# A nanobody against an ATP synthase delta/epsilon domain protein

Our target was the ATP synthase F1 complex delta/epsilon subunit N-terminal domain-containing protein from the Parcubacteria group.

Target sequence: MNTEKTTVTTTGRVIVGRVPDLKVVVRDREGVLYEGVAQSVTSYNTTGEFDILPLHANFISIITGKIIIRSEGISARTIQLQTGILKVSENTVEVYLGILR

Starting nanobody, numbered sequentially like the target: QVKLQESGGGLVQPGESLTLSCAVSVRISDFRSVGWYRQAPGKQREMVASINSGGGTNYLDSVKGRFTVSRDNTKNTVKLQMNSLKPEDTAIYYCNAFRFEGDDPVHYWGQGTQVTVSS

Predicted starting complex, target first:
Amino acid sequence: MNTEKTTVTTTGRVIVGRVPDLKVVVRDREGVLYEGVAQSVTSYNTTGEFDILPLHANFISIITGKIIIRSEGISARTIQLQTGILKVSENTVEVYLGILR
Amino acid sequence: QVKLQESGGGLVQPGESLTLSCAVSVRISDFRSVGWYRQAPGKQREMVASINSGGGTNYLDSVKGRFTVSRDNTKNTVKLQMNSLKPEDTAIYYCNAFRFEGDDPVHYWGQGTQVTVSS
């Protein structure tokens, strides 16, 4: 009996099942600064640098410095900030800038 | 080439324990996080547990207090201690390692190991 074919991605990584992209929305008082999908979001809080990956547990944090939004094959998008709030739920990262300063 | 190999799966009764192990072919310190996902038939894959380079852990809510993720940087292994197993924990368990390669977020996956908790 022949074995079924193995699934291989275009990058050569072997992926079993699908991992959905994060949805990312960045807002300030005037509106939406960024809306899109990503494979990771990096930011900074009092414990240091942290990453939000797809299917991350619920999470909320005050953030500083910057947010780095990354997807495979695309240059990283960096959004500078002084202080903001980052919330993760339902595979979505929401960022609110300018509410604390 | 990065390879992840799971072991330790099997068939157990409710309430029993299993320890899953994942051998990583390169230094675990090369990764920002390592951990475990699972997928039951007909369901979406979900993160079960992860441990980052600084030792911080994240757990799926339904496994907190029952499962413990750990790593051994000298043996390049990641372990998942699963206690008080329930039929709902039945799934294929996948080892995962994550790092950036340039600007690209890259995940490496093992082939999976079956865990079956009989009712």

The structures and effects we will discuss are all model predictions, untested by experiment.

## Trial 1

We began with phenylalanine 98 to tryptophan and aspartate 103 to leucine, both in CDR3. Compared with the starting design, our initial reference, this binder showed a large loss of predicted affinity. Phe98 had rested against target Leu53, while Asp103 had only grazed target Arg70. The variant had no reliable pose, so contacts could not tell us which substitution mattered.

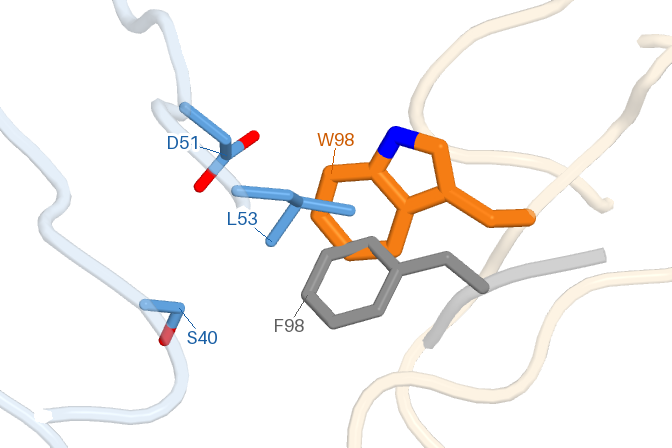
Phenylalanine 98 to tryptophan near target Ser40, Asp51 and Leu53, with the old side chain gray, the new one orange and target residues blue. These views use one predicted model apiece and draw its polar contacts as dashes; the text goes by what most predictions agree on, which may be fewer bonds.

## Trial 2

Modeling suggested that, upon changing arginine 32 to methionine and proline 105 to tyrosine, the binder lost much of its affinity. Arg32, in CDR1, had formed salt bridges with target Glu49 and Asp51, which neutral methionine cannot do. Pro105 had lain against target Gln39, and its ring may also have stiffened CDR3. No convincing pose emerged to test either idea.

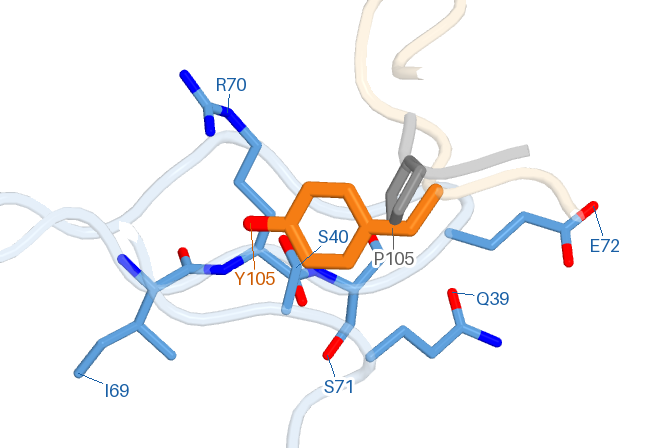
Proline 105 to tyrosine, laid onto the reference pose, near target Gln39, Ser40 and Arg70.

## Trial 3

With phenylalanine 98 to leucine and aspartate 104 to tyrosine, the predicted interaction was severely undermined. Leucine offered less surface than the ring that had met target Leu53, and Asp104 had held no lasting contact. The model could not place this variant with confidence, leaving the cause open.

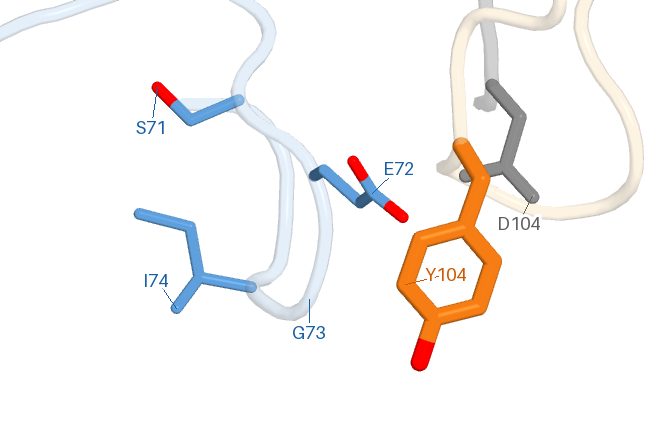
Aspartate 104 to tyrosine near target Ser71, Glu72, Gly73 and Ile74.

## Trial 4

Now to CDR2. According to the prediction, the variant with glycine 56 to asparagine and asparagine 58 to phenylalanine bound better than the reference. Glycine had made no stable contact, whereas the new Asn56 hydrogen-bonded to the backbone of target Thr47. At binder position 58, a light touch on target His56 became packing against both His56 and Phe59, a natural setting for an aromatic ring. Either substitution could have helped, and both entered the new reference.

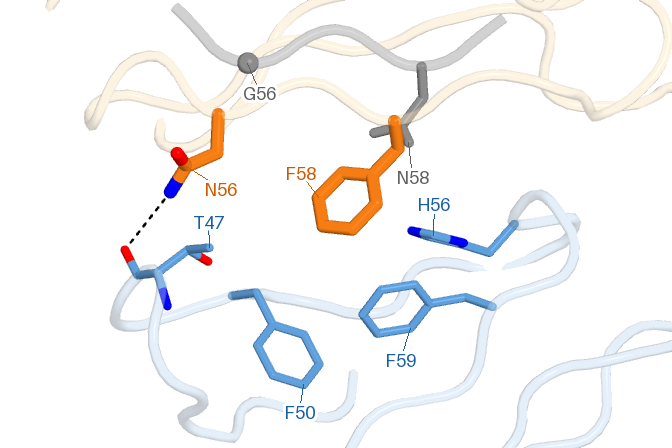
Asparagine 58 to phenylalanine and glycine 56 to asparagine, with target Thr47, Phe50, His56 and Phe59.

## Trial 5

Compared with that reference, the binder carrying phenylalanine 58 to tyrosine and aspartate 104 to threonine showed essentially no change in predicted affinity. Tyrosine kept the packing on target His56 and Phe59. Asp104 had by now come to hydrogen-bond with the backbone of target Gly73, while pressing against the like-charged Glu72. Threonine gave up both as the pose shifted, so perhaps a lost bond and a relieved repulsion canceled out. We kept the reference.

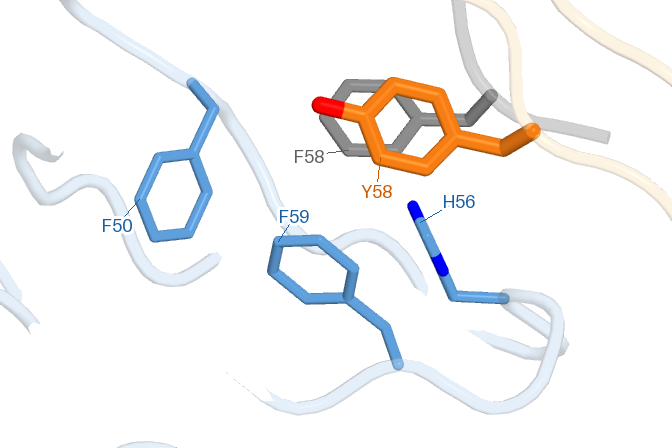
Phenylalanine 58 to tyrosine beside target Phe50, His56 and Phe59.

## Trial 6

Upon changing aspartate 103 to tryptophan and tyrosine 108 to lysine, the modeled binder lost a great deal of affinity. Notice that Trp103 actually gained packing, on target Ile74 and Ser75, while position 108 lost only a glancing contact with target Met1. But the pose moved, pulling binder Gln44 off target Leu55 and bringing binder Arg32 close to the positive target Arg70. The local gain may have cost more elsewhere.

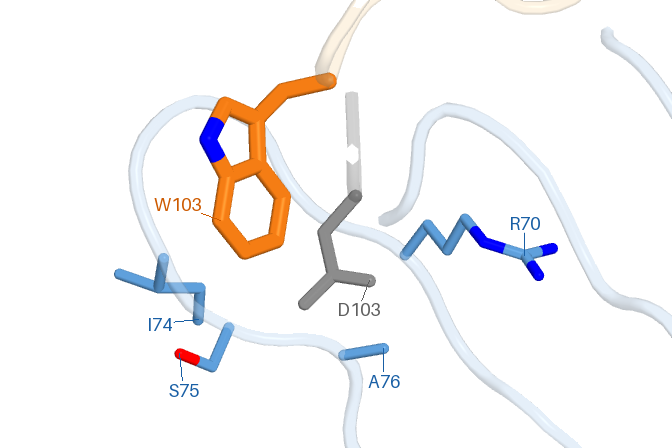
Aspartate 103 to tryptophan near target Arg70, Ile74, Ser75 and Ala76.

## Trial 7

With arginine 32 to histidine and phenylalanine 100 to glutamine, the computed interaction was greatly weakened. Histidine, shorter and mostly uncharged, merely brushed target Glu49 and Asp51, where arginine had made salt bridges. In CDR3, Gln100 still lay against target Arg70 but lost the phenylalanine's contact with target Ser40. The pose also shifted, and the missing charge pairing was a plausible contributor.

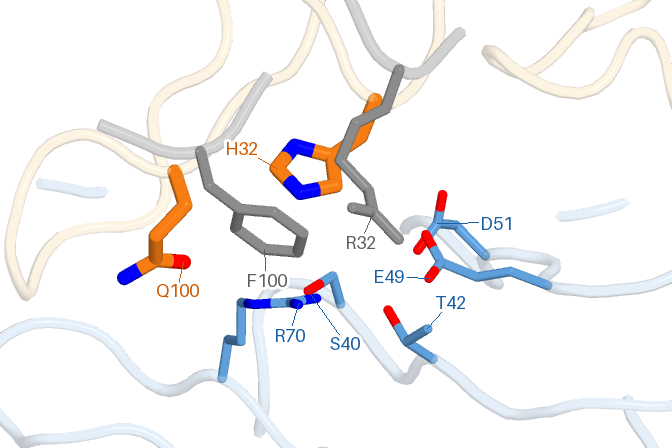
Arginine 32 to histidine and phenylalanine 100 to glutamine, with target Ser40, Glu49, Asp51 and Arg70.

## Trial 8

The variant with arginine 32 to serine and serine 33 to isoleucine was predicted to bind far worse than the reference. Serine could not replace the salt bridges to target Glu49 and Asp51, and isoleucine added bulk where Ser33 had just skimmed target Leu53. There was no trustworthy pose, but again a steep decline accompanied the removal of Arg32.

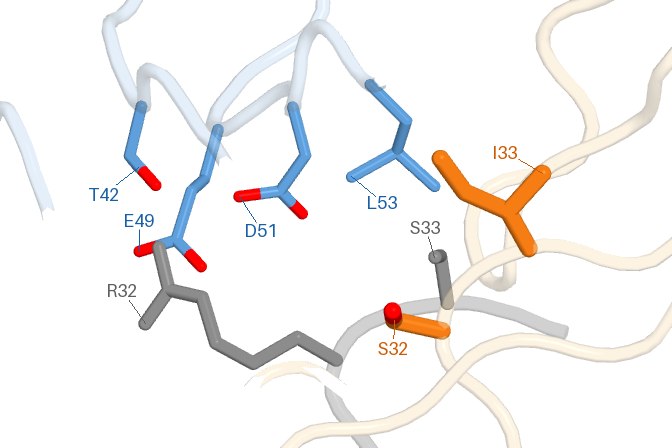
Arginine 32 to serine and serine 33 to isoleucine near target Thr42, Glu49, Asp51 and Leu53.

## Trial 9

Relative to the reference, the binder carrying serine 33 to phenylalanine and aspartate 104 to alanine showed a sharp drop in predicted affinity. Alanine could not offer aspartate's hydrogen bond to target Gly73, but that bond had been dispensable in trial 5. We might therefore suspect crowding at position 33, near target Leu53, although no dependable pose confirmed it.

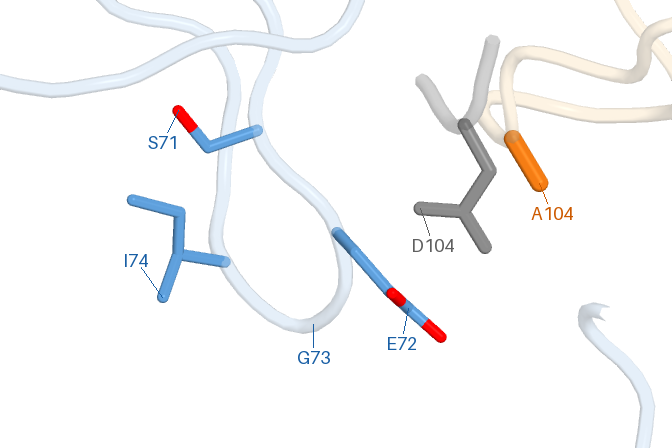
Aspartate 104 to alanine near target Ser71, Glu72, Gly73 and Ile74.

## Trial 10

Modeling suggested that, upon changing phenylalanine 98 to tryptophan and valine 106 to isoleucine, the binder gained substantially in affinity. Trp98 met the same target residues as phenylalanine, Asp51 and Leu53, presumably with more surface. Neither residue at 106 made a lasting contact. As the pose adjusted, binder Asp103 formed a salt bridge with target Arg70, binder Asn52 bonded to the backbone of target Glu49, and binder Asp104 left target Glu72.

Both substitutions entered the reference. Recall that Trp98 also appeared in trial 1, so that loss probably reflected Leu103 or the earlier background.

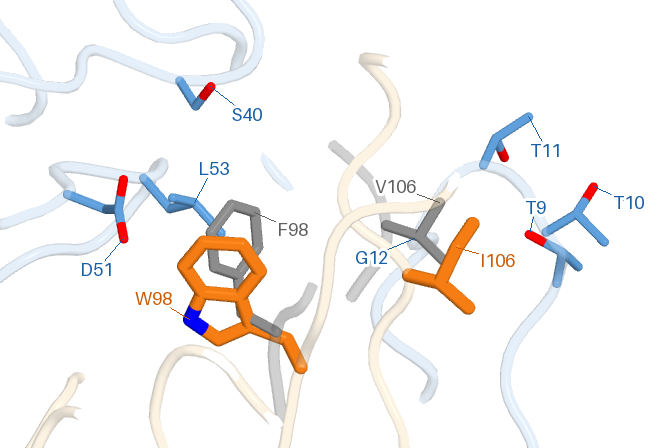
Phenylalanine 98 to tryptophan and valine 106 to isoleucine, with target Thr10, Gly12, Asp51 and Leu53.

## Trial 11

With phenylalanine 100 to tyrosine and histidine 107 to tryptophan, the predicted interaction was reinforced. Tyr100 kept the packing on target Arg70 and added hydrogen bonds to target Ser40, Asp51 and Arg70, a polar cluster well suited to a hydroxyl. His107 had only skimmed target Val8 and Leu53; tryptophan settled against Leu53 and Pro54, and its backbone bonded to that of target Val14. The pose shifted and Asp103 lost its salt bridge, but the pair was carried forward as the reference.

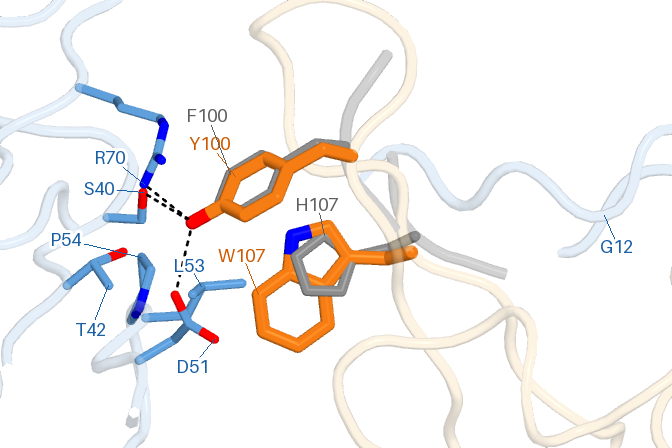
Histidine 107 to tryptophan and phenylalanine 100 to tyrosine, with target Ser40, Asp51, Leu53, Pro54 and Arg70.

## Trial 12

According to the prediction, the variant with tryptophan 98 to valine and tyrosine 100 to valine bound much worse than the reference. Val98 still reached target Leu53 but no longer Asp51. Val100 touched target Arg70 without any of tyrosine's hydrogen bonds, and the pose moved. Being hydrophobic was apparently not enough for this pair of positions.

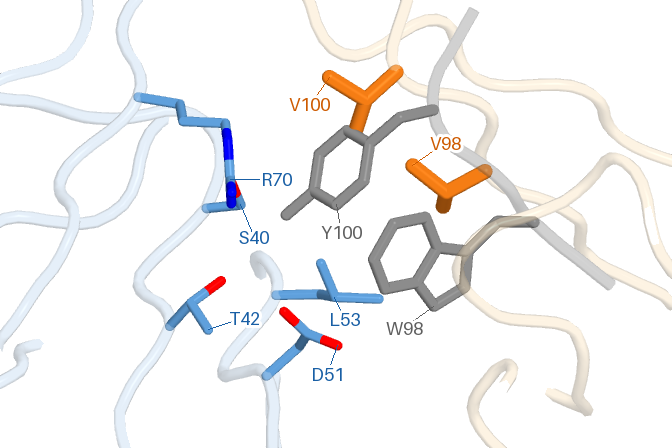
Tyrosine 100 to valine and tryptophan 98 to valine, with target Ser40, Asp51, Leu53 and Arg70.

## Trial 13

Compared with the reference, the binder carrying tyrosine 100 to leucine and aspartate 103 to proline showed a loss of predicted affinity. Leucine preserved the packing on target Arg70 but could not hydrogen-bond to it, Ser40 or Asp51. Position 103 stayed marginal, grazing Arg70 before and after. The lost bonds were the likelier explanation, though proline could also have constrained the loop.

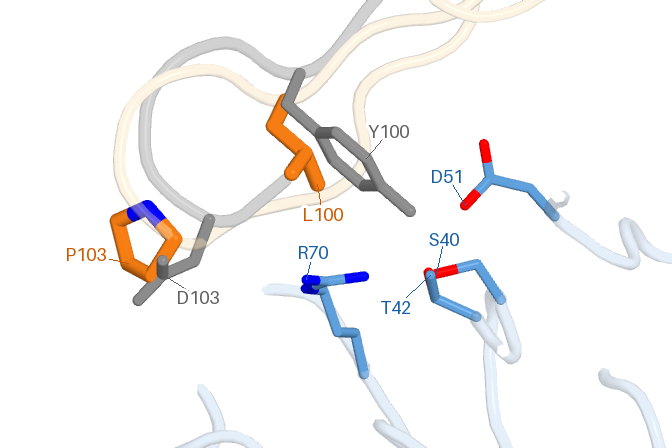
Tyrosine 100 to leucine and aspartate 103 to proline near target Ser40, Thr42, Asp51 and Arg70.

## Trial 14

Modeling suggested that, upon changing phenylalanine 58 to isoleucine and aspartate 103 to glutamine, the binder retained its affinity. Isoleucine held on to target His56 and Phe59, though it let go of Phe50. Glutamine, like aspartate, only brushed target Gln39 and Arg70. So position 58 did not seem to require a ring, nor 103 a charge. The reference stood.

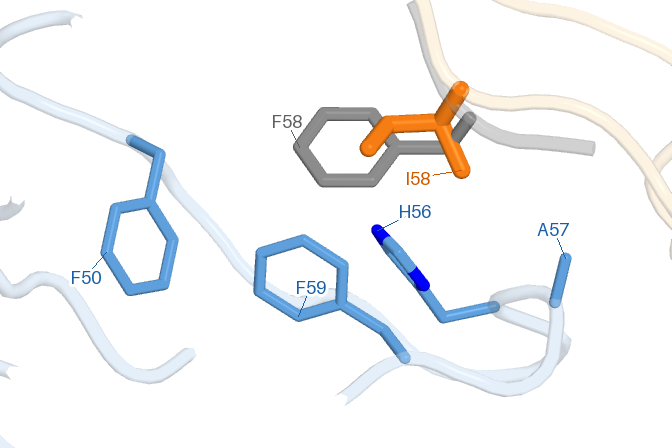
Phenylalanine 58 to isoleucine beside target Phe50, His56, Ala57 and Phe59.

## Trial 15

With asparagine 52 to glycine and isoleucine 106 to valine, the predicted interaction was essentially undisturbed. Glycine dropped the hydrogen bond to the backbone of target Glu49, while binder Asn56 traded target Thr47 for Asn45, Gly48 and Phe50, possibly compensating. Valine leaned on target Arg13, as isoleucine had come to do. This hinted, without proving it, that Trp98 had mattered more than Ile106 in trial 10. We kept the reference.

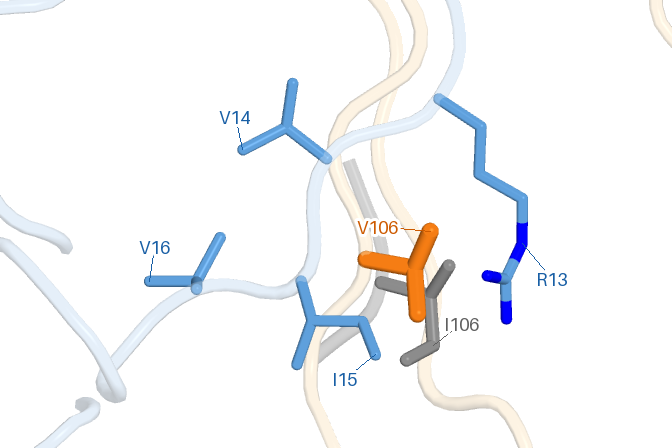
Isoleucine 106 to valine near target Arg13, Val14, Ile15 and Val16.

## Trial 16

The variant with tyrosine 100 to arginine and proline 105 to phenylalanine was predicted to bind far worse than the reference. Arg100 replaced tyrosine's hydrogen bonds with a positive charge beside target Arg70, presumably a repulsive pairing. Phe105 kept proline's contact with target Leu53 and exchanged Gln39 for Ser40 and Asp51. Over in CDR2, Asn52 and Asn56 lost their bonds to the target backbone.

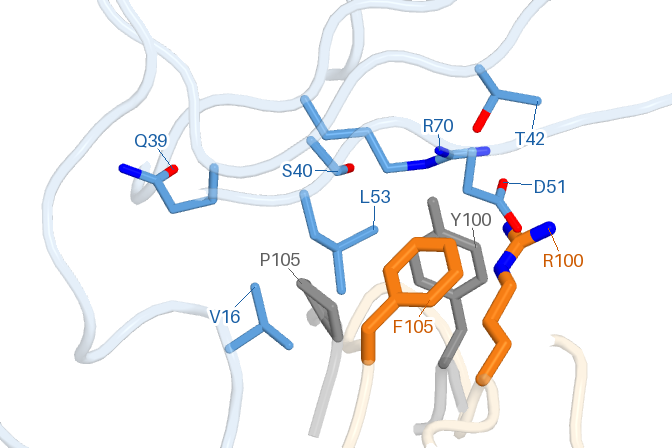
Proline 105 to phenylalanine and tyrosine 100 to arginine, with target Gln39, Ser40, Asp51, Leu53 and Arg70.

## Trial 17

Relative to the reference, the binder carrying phenylalanine 58 to serine and tyrosine 108 to glutamine showed a large loss of predicted affinity. Serine scarcely reached target His56, abandoning Phe50 and Phe59, and the pose shifted. Gln108 lost only faint contacts with target Gly12 and Arg13. Lost packing at 58 was the natural reading, but both trials that replaced Tyr108 fared badly, so that residue may have mattered too.

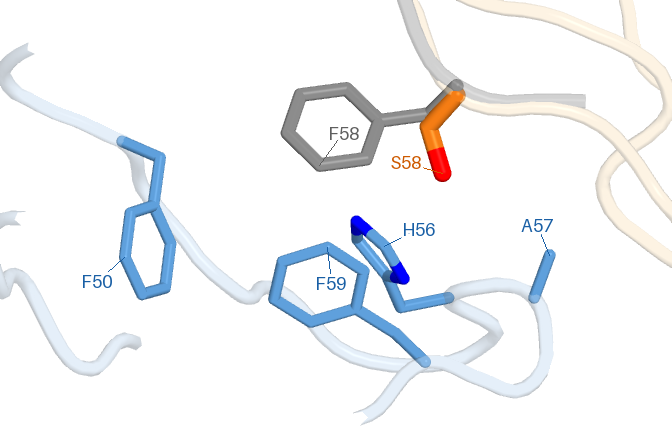
Phenylalanine 58 to serine beside target Phe50, His56, Ala57 and Phe59.

## What the predictions favored

The best design came from trial 11. It carried Asn56, Phe58, Trp98, Tyr100, Ile106 and Trp107, and was predicted to bind far better than the start, with a confidently modeled interface.

Its sequence was: QVKLQESGGGLVQPGESLTLSCAVSVRISDFRSVGWYRQAPGKQREMVASINSGGNTFYLDSVKGRFTVSRDNTKNTVKLQMNSLKPEDTAIYYCNAWRYEGDDPIWYWGQGTQVTVSS

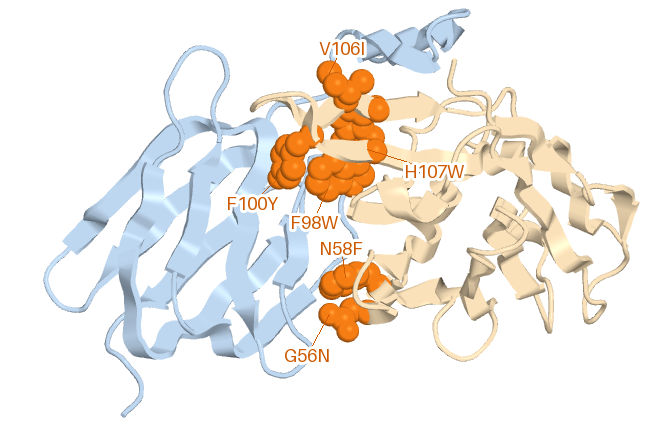
The whole final complex, with the target pale blue, the binder pale orange and side chains that differ from the start as orange spheres.

So what did this target want? Substitutions always came in pairs, so the individual roles remain inferences. The predictions favored arginine at binder position 32, facing target Glu49 and Asp51, and tyrosine at 100, bonding to target Ser40, Asp51 and Arg70. They favored large aromatic rings at 98 and 107, around target Leu53, with proline kept at 105. In CDR2, they favored a hydrogen-bonding side chain at 56, near target Thr47, and a sizeable hydrophobic or aromatic one at 58, against target His56 and Phe59.

They argued against removing Arg32 or Tyr108, enlarging Ser33, shrinking the side chains at 98 and 100, or putting serine at 58. They also disfavored bulky hydrophobic residues at 103, and a positive charge at 100, next to target Arg70.